# Mutating a minibinder against a rhodanese-like protein

The target was a rhodanese-like protein from Gammaproteobacteria.

Target sequence: MDLVAQAKQHIVEIDIDAAKNSLETSLILDVREAAEYTAGHLPGAFNIPRGVLEFKIGSHPDFQDKQDAHIIVYCQSGGRSALAAEVLNKMGFNNAVSMAGGFKAWTESGNEVV

Starting binder sequence: MMTEKERYEYYAKELEKNPEETAEILKKELEEELGLKVEMYYEPFDDVMMYVVKDYVFPAMSYPEMRLNGDFEEFKKFVLN

Structure prediction before any mutation:
């Protein structure tokens, strides 16, 4: 079963540089678990863990009525966020994209963590 | 009896130390709670154990977290609908 590979065929992935260039015009969604987020995350990121995303995002104050927003979804390495972006697209968030390489690649490239 | 916070902390450590064995224990508990079969697999991209229930795919660690945060009943409703 290769659900991540299947999701990647149907979603938009962006690299770290593209994410950096659109950071200030995008909603940033960290789908890692809360402990991972608390230990460090992208500047401005909101946390909705992958496992509760479908039923939490619609009532989240920062994502309400944001179906048209550019949303950069990331996790640790790009697996969970590909699955999350696929789900978000099916839910009508058609501009949700997955950041390839995730938090790991972000930090290894020397980028800011908060 | 461990509190949900104590269970969360315990299983966070155990999933790091013994991911497959720990995920199997949690899977059996989750199956009892849902009345549904839960499939389990290793996701190499994120290096995590994953569960699949019907078409819902999520990390094994999400289960104790949902219990801690009071989200498990809403999750059950979502999955069973």
């Amino acid at each position: 079963m290769d659900l991540v590979a299947q999701a990647k065929q149907h979603i938009v992935e962006i690299d770290i540089d593209a994410a950096k260039n659109s950071l200030e015009t995008s909603l940033i969604l960290d789908v890692r678990e809360a402990a991972e987020y608390t230990a460090g995350h992208l500047p401005g990121a909101f946390n909705i863990p992958r496992g509760v995303l479908e039923f939490k995002i619609g009532s989240h104050p920062d994502f309400q009525d944001k179906q048209d927003a550019h949303i950069i979804v990331y996790c640790q390495s790009g697996g969970r966020s590909a699955l999350a972006a696929e789900v978000l697209n099916k839910m009508g968030f058609n501009n949700a994209v997955s950041m390839a390489g995730g938090f790991k690649a972000w930090t290894e490239s020397g980028n800011e963590v908060v | 009896m461990m509190t949900e916070k104590e269970r969360y902390e315990y299983y966070a450590k155990e999933l790091e130390k013994n991911p497959e064995e720990t995920a199997e224990i949690l899977k059996k508990e989750l199956e009892e709670e849902l009345g549904l079969k839960v499939e389990m697999y290793y996701e190499p991209f994120d290096d995590v154990m994953m569960y699949v229930v019907k078409d819902y795919v999520f990390p094994a660690m999400s289960y104790p977290e949902m219990r801690l945060n009071g989200d498990f009943e809403e999750f059950k409703k979502f999955v069973l609908n």

Every structure described here, and every gain, loss or lack of change in binding, was computed rather than measured.

## 1. Asp46 to Ser

Mutating binder Asp46 to Ser left predicted binding about the same. This loop aspartate had hydrogen-bonded to the backbone of target Ser77, Gly79 and Arg80 and formed a salt bridge with Arg80, whereas serine only grazed those residues. Binder Phe45 gained contact with target Gly78, but it and binder Glu65 lost hydrogen bonds. The contacts did not explain why so much could be given up so cheaply. Asp46 was retained.

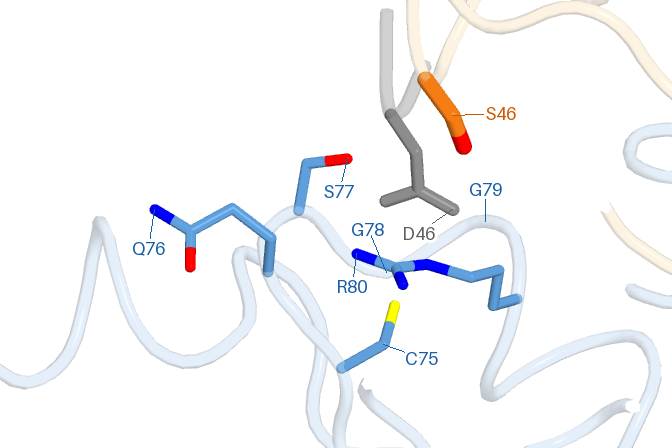
Binder Asp46 to Ser beside target Ser77, Gly78, Gly79 and Arg80, with the old side chain gray, the new one orange and target residues blue. These views use one predicted model apiece and draw its polar contacts as dashes; some don't hold up in repeat predictions, and the text doesn't count them.

## 2. Glu73 to Asp

Changing binder Glu73 to Asp was computed to be neutral. Neither side chain made a lasting contact with the target from this spot in the fourth helix, so shortening it while keeping the charge probably left the interface undisturbed. The starting design remained the best so far.

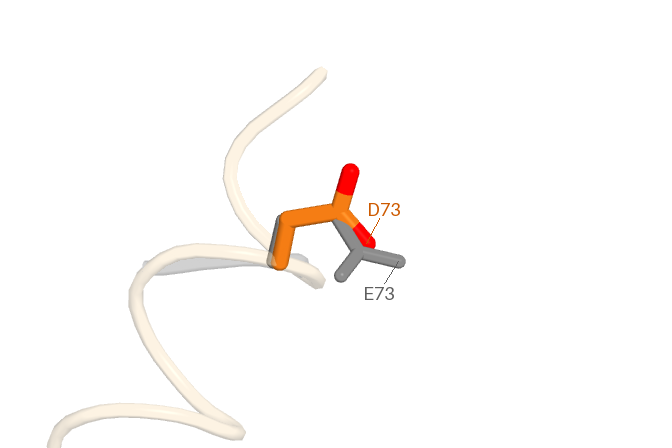
Binder Glu73 to Asp, with no target residue near enough to be drawn.

## 3. Phe45 to Ile

With binder Phe45 mutated to Ile, predicted binding was stronger. The loop phenylalanine had rested against target Val4, Lys8 and Gly79, with a backbone hydrogen bond to Ser77. Isoleucine gave up that bond and the reach to Lys8, but fitted against Ser77 and Gly78 as well as Val4 and Gly79. Glycines leave their backbone exposed, and a compact, branched side chain may have matched that surface better than a broad ring. Ile45 was carried forward.

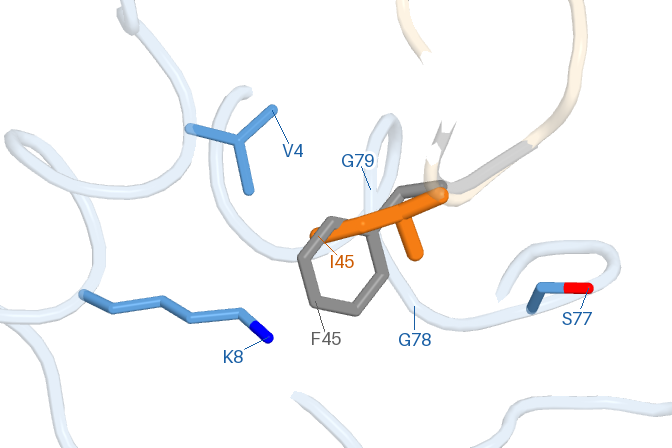
Binder Phe45 to Ile among target Val4, Lys8, Ser77, Gly78 and Gly79.

## 4. Phe78 to Tyr

Mutating binder Phe78 to Tyr made the modelled interaction stronger. Both rings lay against target Glu54 and Phe55 from the binder's fourth helix. The difference appeared at binder Tyr56, which recovered contacts also seen in the starting model: packing against target Gly51 and hydrogen bonds to its backbone and to Glu54. Any benefit of the added hydroxyl may therefore have been indirect. Tyr78 joined Ile45 in the best design so far.

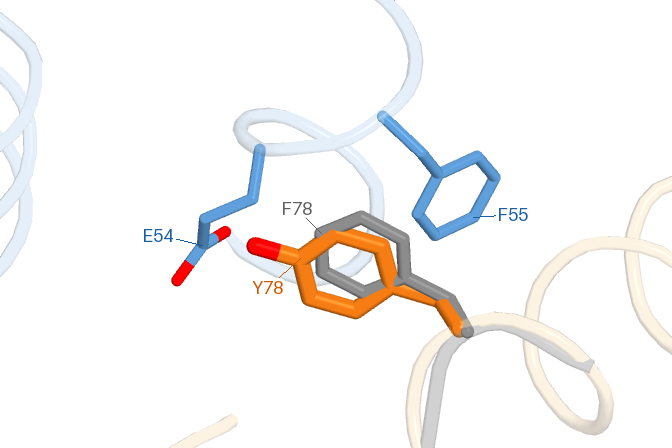
Binder Phe78 to Tyr next to target Glu54 and Phe55.

## 5. Asp71 to Leu

When binder Asp71 was changed to Leu, computed binding went down. The aspartate, in the fourth helix, had formed a salt bridge with target Lys56. Leucine only brushed target Val52, Phe55 and Lys56, so the variant apparently surrendered a charge pair for little hydrophobic packing. It was set aside.

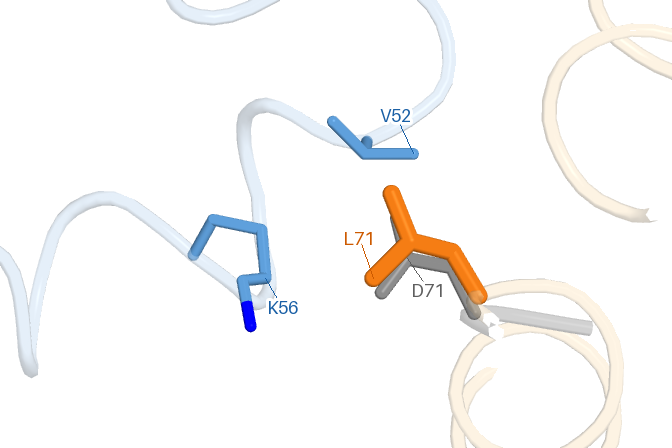
Binder Asp71 to Leu near target Val52 and Lys56.

## 6. Tyr56 to Asp

The binder mutation Tyr56 to Asp was computed to be strongly unfavorable. From the third strand, tyrosine had both packed against and hydrogen-bonded to target Gly51 and Glu54. Aspartate formed a salt bridge with target Arg50 instead, but placed its negative charge close to Glu54, and binder Asp46 lost some of its hold on target Gly78 and Arg80. The new charge pair seemingly could not offset the missing tyrosine and the repulsion, and Tyr56 stayed.

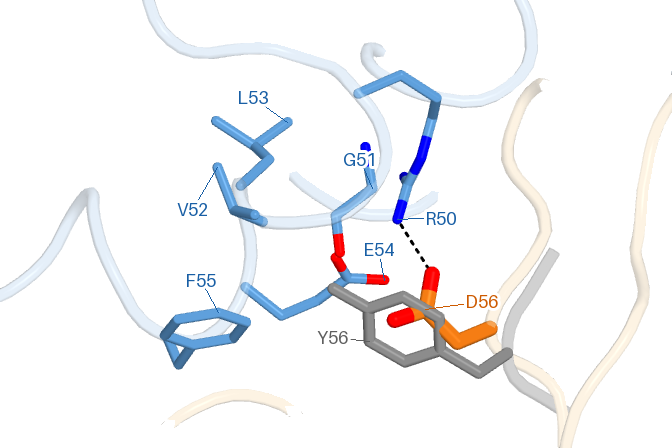
Binder Tyr56 to Asp with target Arg50, Gly51, Glu54 and Phe55.

## 7. Ile45 to Met

Changing binder Ile45 to Met weakened predicted binding. Methionine touched the same target residues as isoleucine and also reached Lys8, as phenylalanine had, while neighboring binder Asp46 lost a hydrogen bond to the backbone of target Gly78. A longer reach was thus no advantage, perhaps because a compact residue seated this loop better. Ile45 was kept.

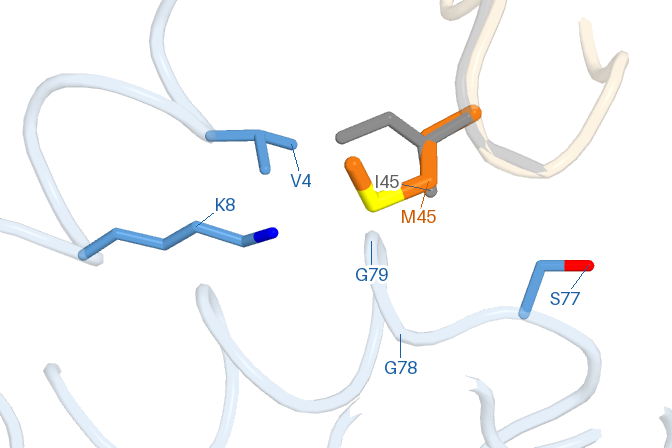
Binder Ile45 to Met among target Val4, Lys8, Ser77, Gly78 and Gly79.

## 8. Glu43 to Asp

Shortening binder Glu43 to Asp made the modelled interaction much weaker. The glutamate, in the first strand, had leaned on target Val4, which aspartate scarcely reached. Binder Asp46 also lost its hydrogen bond to target Gly78. Since the charge was unchanged, length was the likely issue: glutamate's extra methylene can supply nonpolar contact. The mutation was dropped.

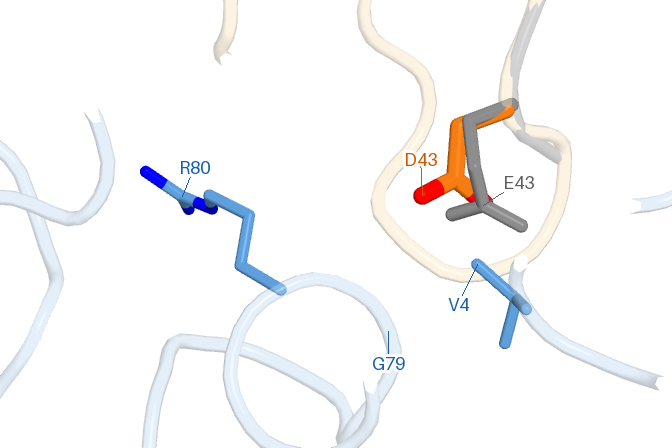
Binder Glu43 to Asp near target Val4, Gly79 and Arg80.

## 9. Asp71 to Ile

With binder Asp71 mutated to Ile, computed binding went down sharply. Isoleucine settled against target Val52 but could not form the salt bridge to Lys56. Losing that charge pair plausibly hurt here as it had with leucine, although the contacts did not explain why isoleucine cost more. Asp71 remained.

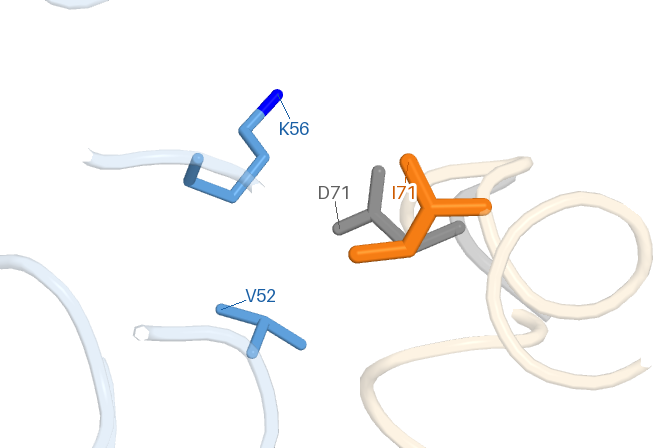
Binder Asp71 to Ile beside target Val52 and Lys56.

## 10. Val52 to Tyr

Mutating the binder's own Val52 to Tyr was computed to be unfavorable. This valine in the second strand had hardly reached target Leu3, while the larger tyrosine packed against it. The added contact did not account for the outcome, though a bulky ring might have fitted poorly within the binder. Valine was retained.

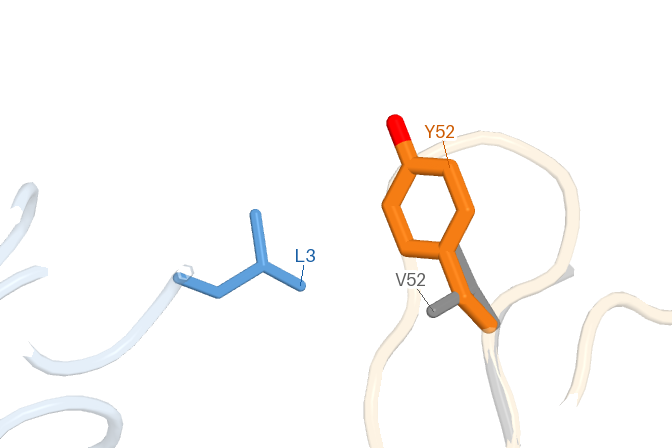
Binder Val52 to Tyr next to target Leu3.

## 11. Tyr56 to Met

After binder Tyr56 was changed to Met, predicted binding was much weaker. Methionine merely skimmed target Arg50, Gly51 and Glu54, without tyrosine's hydrogen bonds. Along the same strand, binder Val57 and Phe58 gained contact with target Leu83 and Gly51, respectively, while binder Pro59 lost contact with target Arg50. A large loss without any added charge suggested that the ring and hydroxyl themselves mattered. Tyr56 was kept.

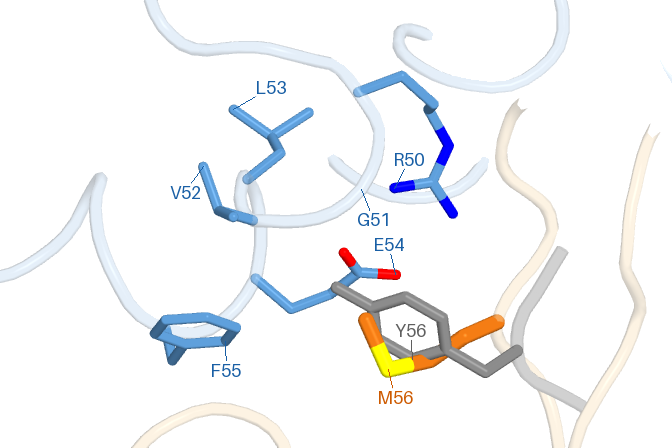
Binder Tyr56 to Met with target Arg50, Gly51, Glu54 and Phe55.

## 12. Asp71 to Lys

Switching binder Asp71 to Lys greatly weakened the modelled interaction. The new lysine lay against target Lys56, putting like charges together where a salt bridge had been. Taken with leucine and isoleucine, this pointed to a preference for negative charge at this position. The variant was discarded.

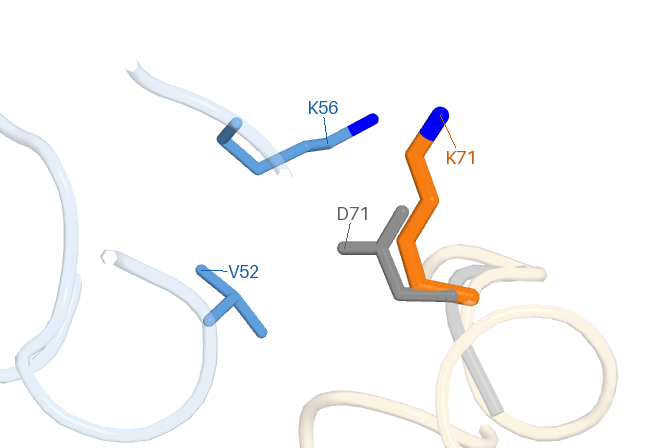
Binder Asp71 to Lys near target Val52 and Lys56.

## 13. Tyr78 to Arg

Changing binder Tyr78 to Arg left computed binding essentially level. Arginine kept the contact with target Phe55 but not with Glu54. Elsewhere, binder Tyr41 and Met61 gained contact with target Met1 and Glu33, respectively, while binder Glu65 lost a hydrogen bond to target Ala34 and binder Glu74 lost a salt bridge to target Lys56. These shifts may have cancelled out, and arginine's long side chain can cover an aromatic ring. Tyr78 stayed.

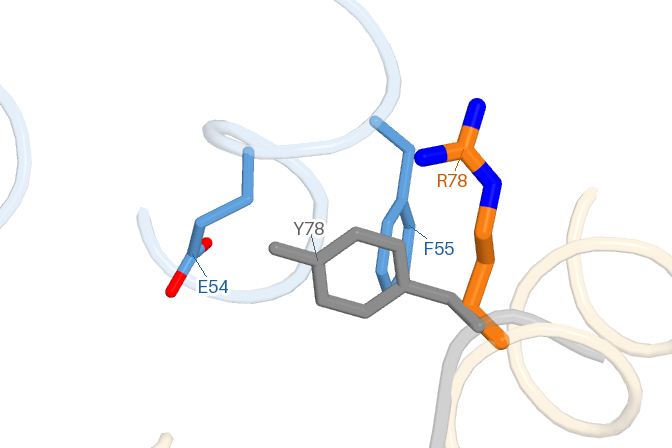
Binder Tyr78 to Arg beside target Glu54 and Phe55.

## 14. Phe58 to Leu

The binder mutation Phe58 to Leu was computed to be favorable. Neither residue did much directly from this position in the third strand: phenylalanine had grazed target Arg50 and Gly51, and leucine grazed only Gly51. However, binder Tyr56 gained packing against target Phe55, while binder Pro59 and Glu65 eased away from target Arg80 and Glu33, respectively. The smaller side chain may have let its neighbors settle more favorably. Leu58 entered the best design so far.

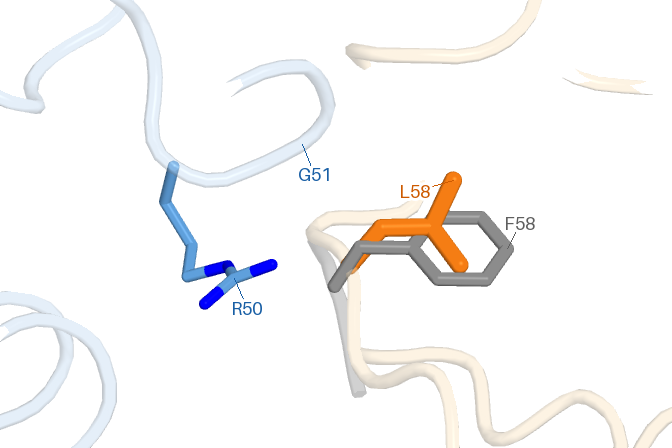
Binder Phe58 to Leu near target Arg50 and Gly51.

## 15. Val57 to Ile

Enlarging binder Val57 to Ile made no appreciable difference to predicted binding. This strand residue kept its contact with target Leu3 and its backbone hydrogen bond to Arg50, and now also reached target Leu83. There appeared to be room for an extra methyl group but little reward for it, and Val57 remained.

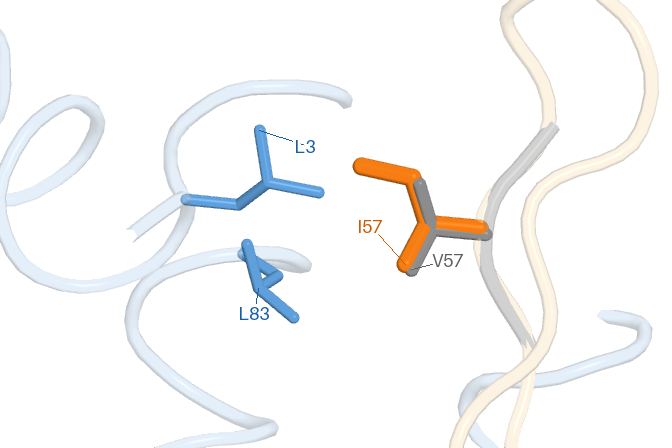
Binder Val57 to Ile with target Leu3 and Leu83.

## 16. Tyr78 to Phe

Reverting binder Tyr78 to Phe left the modelled interaction about as strong. The ring still lay against target Glu54 and Phe55, although binder Ile45 lost contact with target Val4. Tyrosine's earlier advantage was thus not evident with Leu58 present, a reason not to credit the hydroxyl too firmly. The best design so far kept Tyr78.

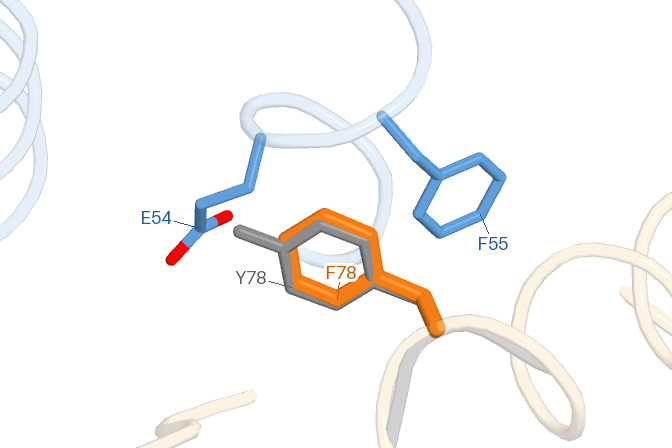
Binder Tyr78 to Phe next to target Glu54 and Phe55.

## 17. Phe75 to Val

When binder Phe75 was mutated to Val, computed binding fell steeply. Valine still touched target Phe55 from the fourth helix, but binder Tyr56 lost its packing against target Gly51 and its hydrogen bond to Glu54, and binder Ile45 parted from target Val4. Meanwhile, binder Tyr41 gained hydrogen bonds to the backbone of target Leu3 and Val4, and binder Glu43 met target Gly79. Such widespread shifts suggested that the large ring had helped position the whole binder. Phe75 was retained.

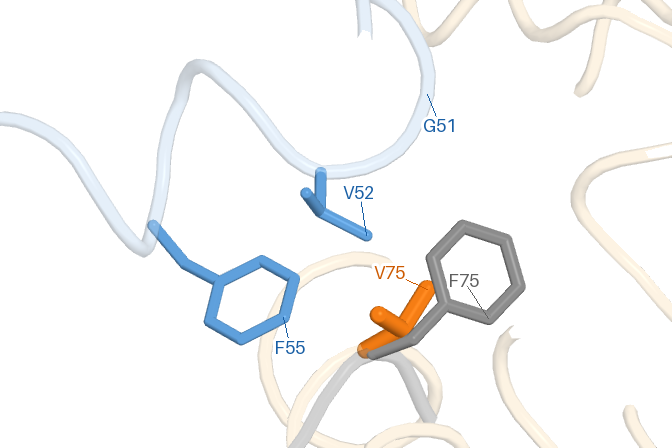
Binder Phe75 to Val beside target Gly51, Val52 and Phe55.

## 18. Glu43 to Asp

Binder Glu43 to Asp, this time in the design carrying Leu58, made predicted binding weaker. Glutamate's packing against target Val4 gave way to glancing contacts with Val4, Gly79 and Arg80. The penalty was smaller than before, but its direction again suggested a need for the longer side chain. Glu43 stayed.

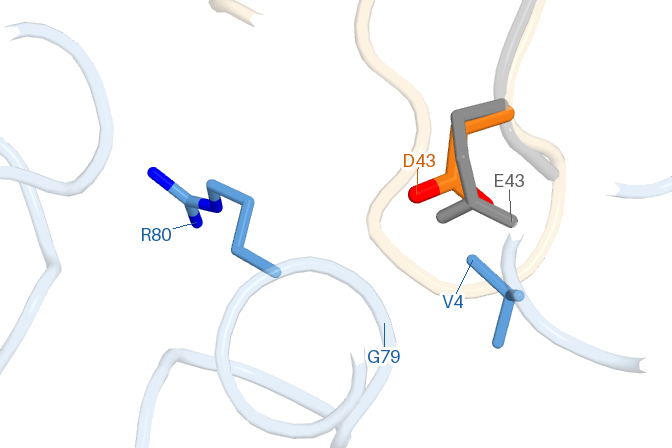
Binder Glu43 to Asp with target Val4, Gly79 and Arg80.

## 19. Asp46 to Pro

Mutating binder Asp46 to Pro was computed to be highly unfavorable. Aspartate had hydrogen-bonded to the target backbone from Ser77 through Arg80 and paired with the charge of Arg80. The proline variant could not be placed reliably on the target, so its contacts were unknown. Because serine had been tolerated earlier, the likelier cause was proline's constrained backbone or missing amide hydrogen, rather than the lost charge alone. The mutation was not adopted.

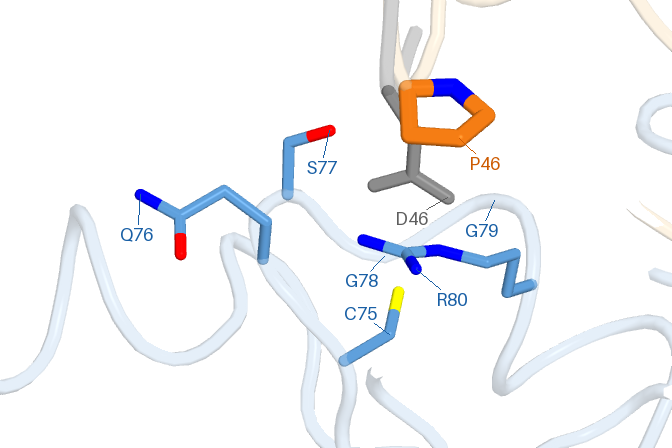
Binder Asp46 to Pro near target Ser77, Gly78, Gly79 and Arg80.

## The final design and what the predictions favored

The best design overall carried Phe45 to Ile, Phe58 to Leu and Phe78 to Tyr. Its predicted binding was much stronger than that of the starting design, and its interface was modelled with confidence.

Final binder sequence: MMTEKERYEYYAKELEKNPEETAEILKKELEEELGLKVEMYYEPIDDVMMYVVKDYVLPAMSYPEMRLNGDFEEFKKYVLN

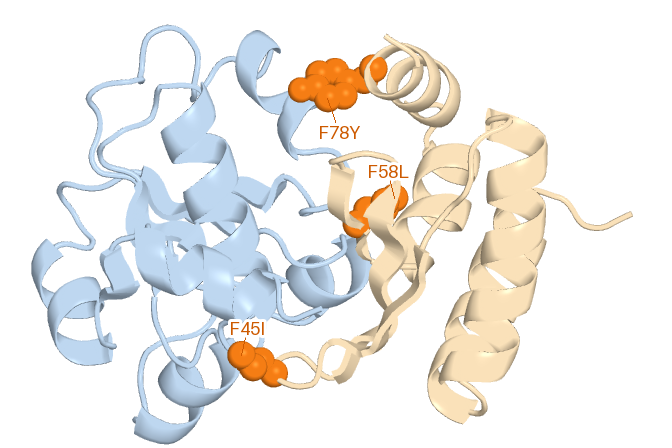
The final complex, with the target pale blue, the binder pale orange and the side chains that differ from the start shown as orange spheres.

Around target Gly51, Glu54 and Phe55, the predictions favored aromatic binder residues: a tyrosine at position 56 that could both pack and hydrogen-bond, and a large ring at 75. Binder position 78 was more forgiving, accepting Tyr, Phe or Arg, while Leu was preferred to Phe at 58. Opposite target Lys56, they favored an acidic residue at binder position 71.

Near target Val4 and the stretch from Ser77 to Arg80, the predictions favored the reach of glutamate at binder position 43, a compact, branched hydrophobic residue at 45, and a small polar one, Asp or Ser, at 46.

The binder changes they disfavored were replacing Tyr56, shrinking Phe75 or Glu43, placing a hydrophobic or positive residue at 71, and introducing Met at 45, Tyr at 52 or Pro at 46. An added contact alone was a poor guide to stronger predicted binding.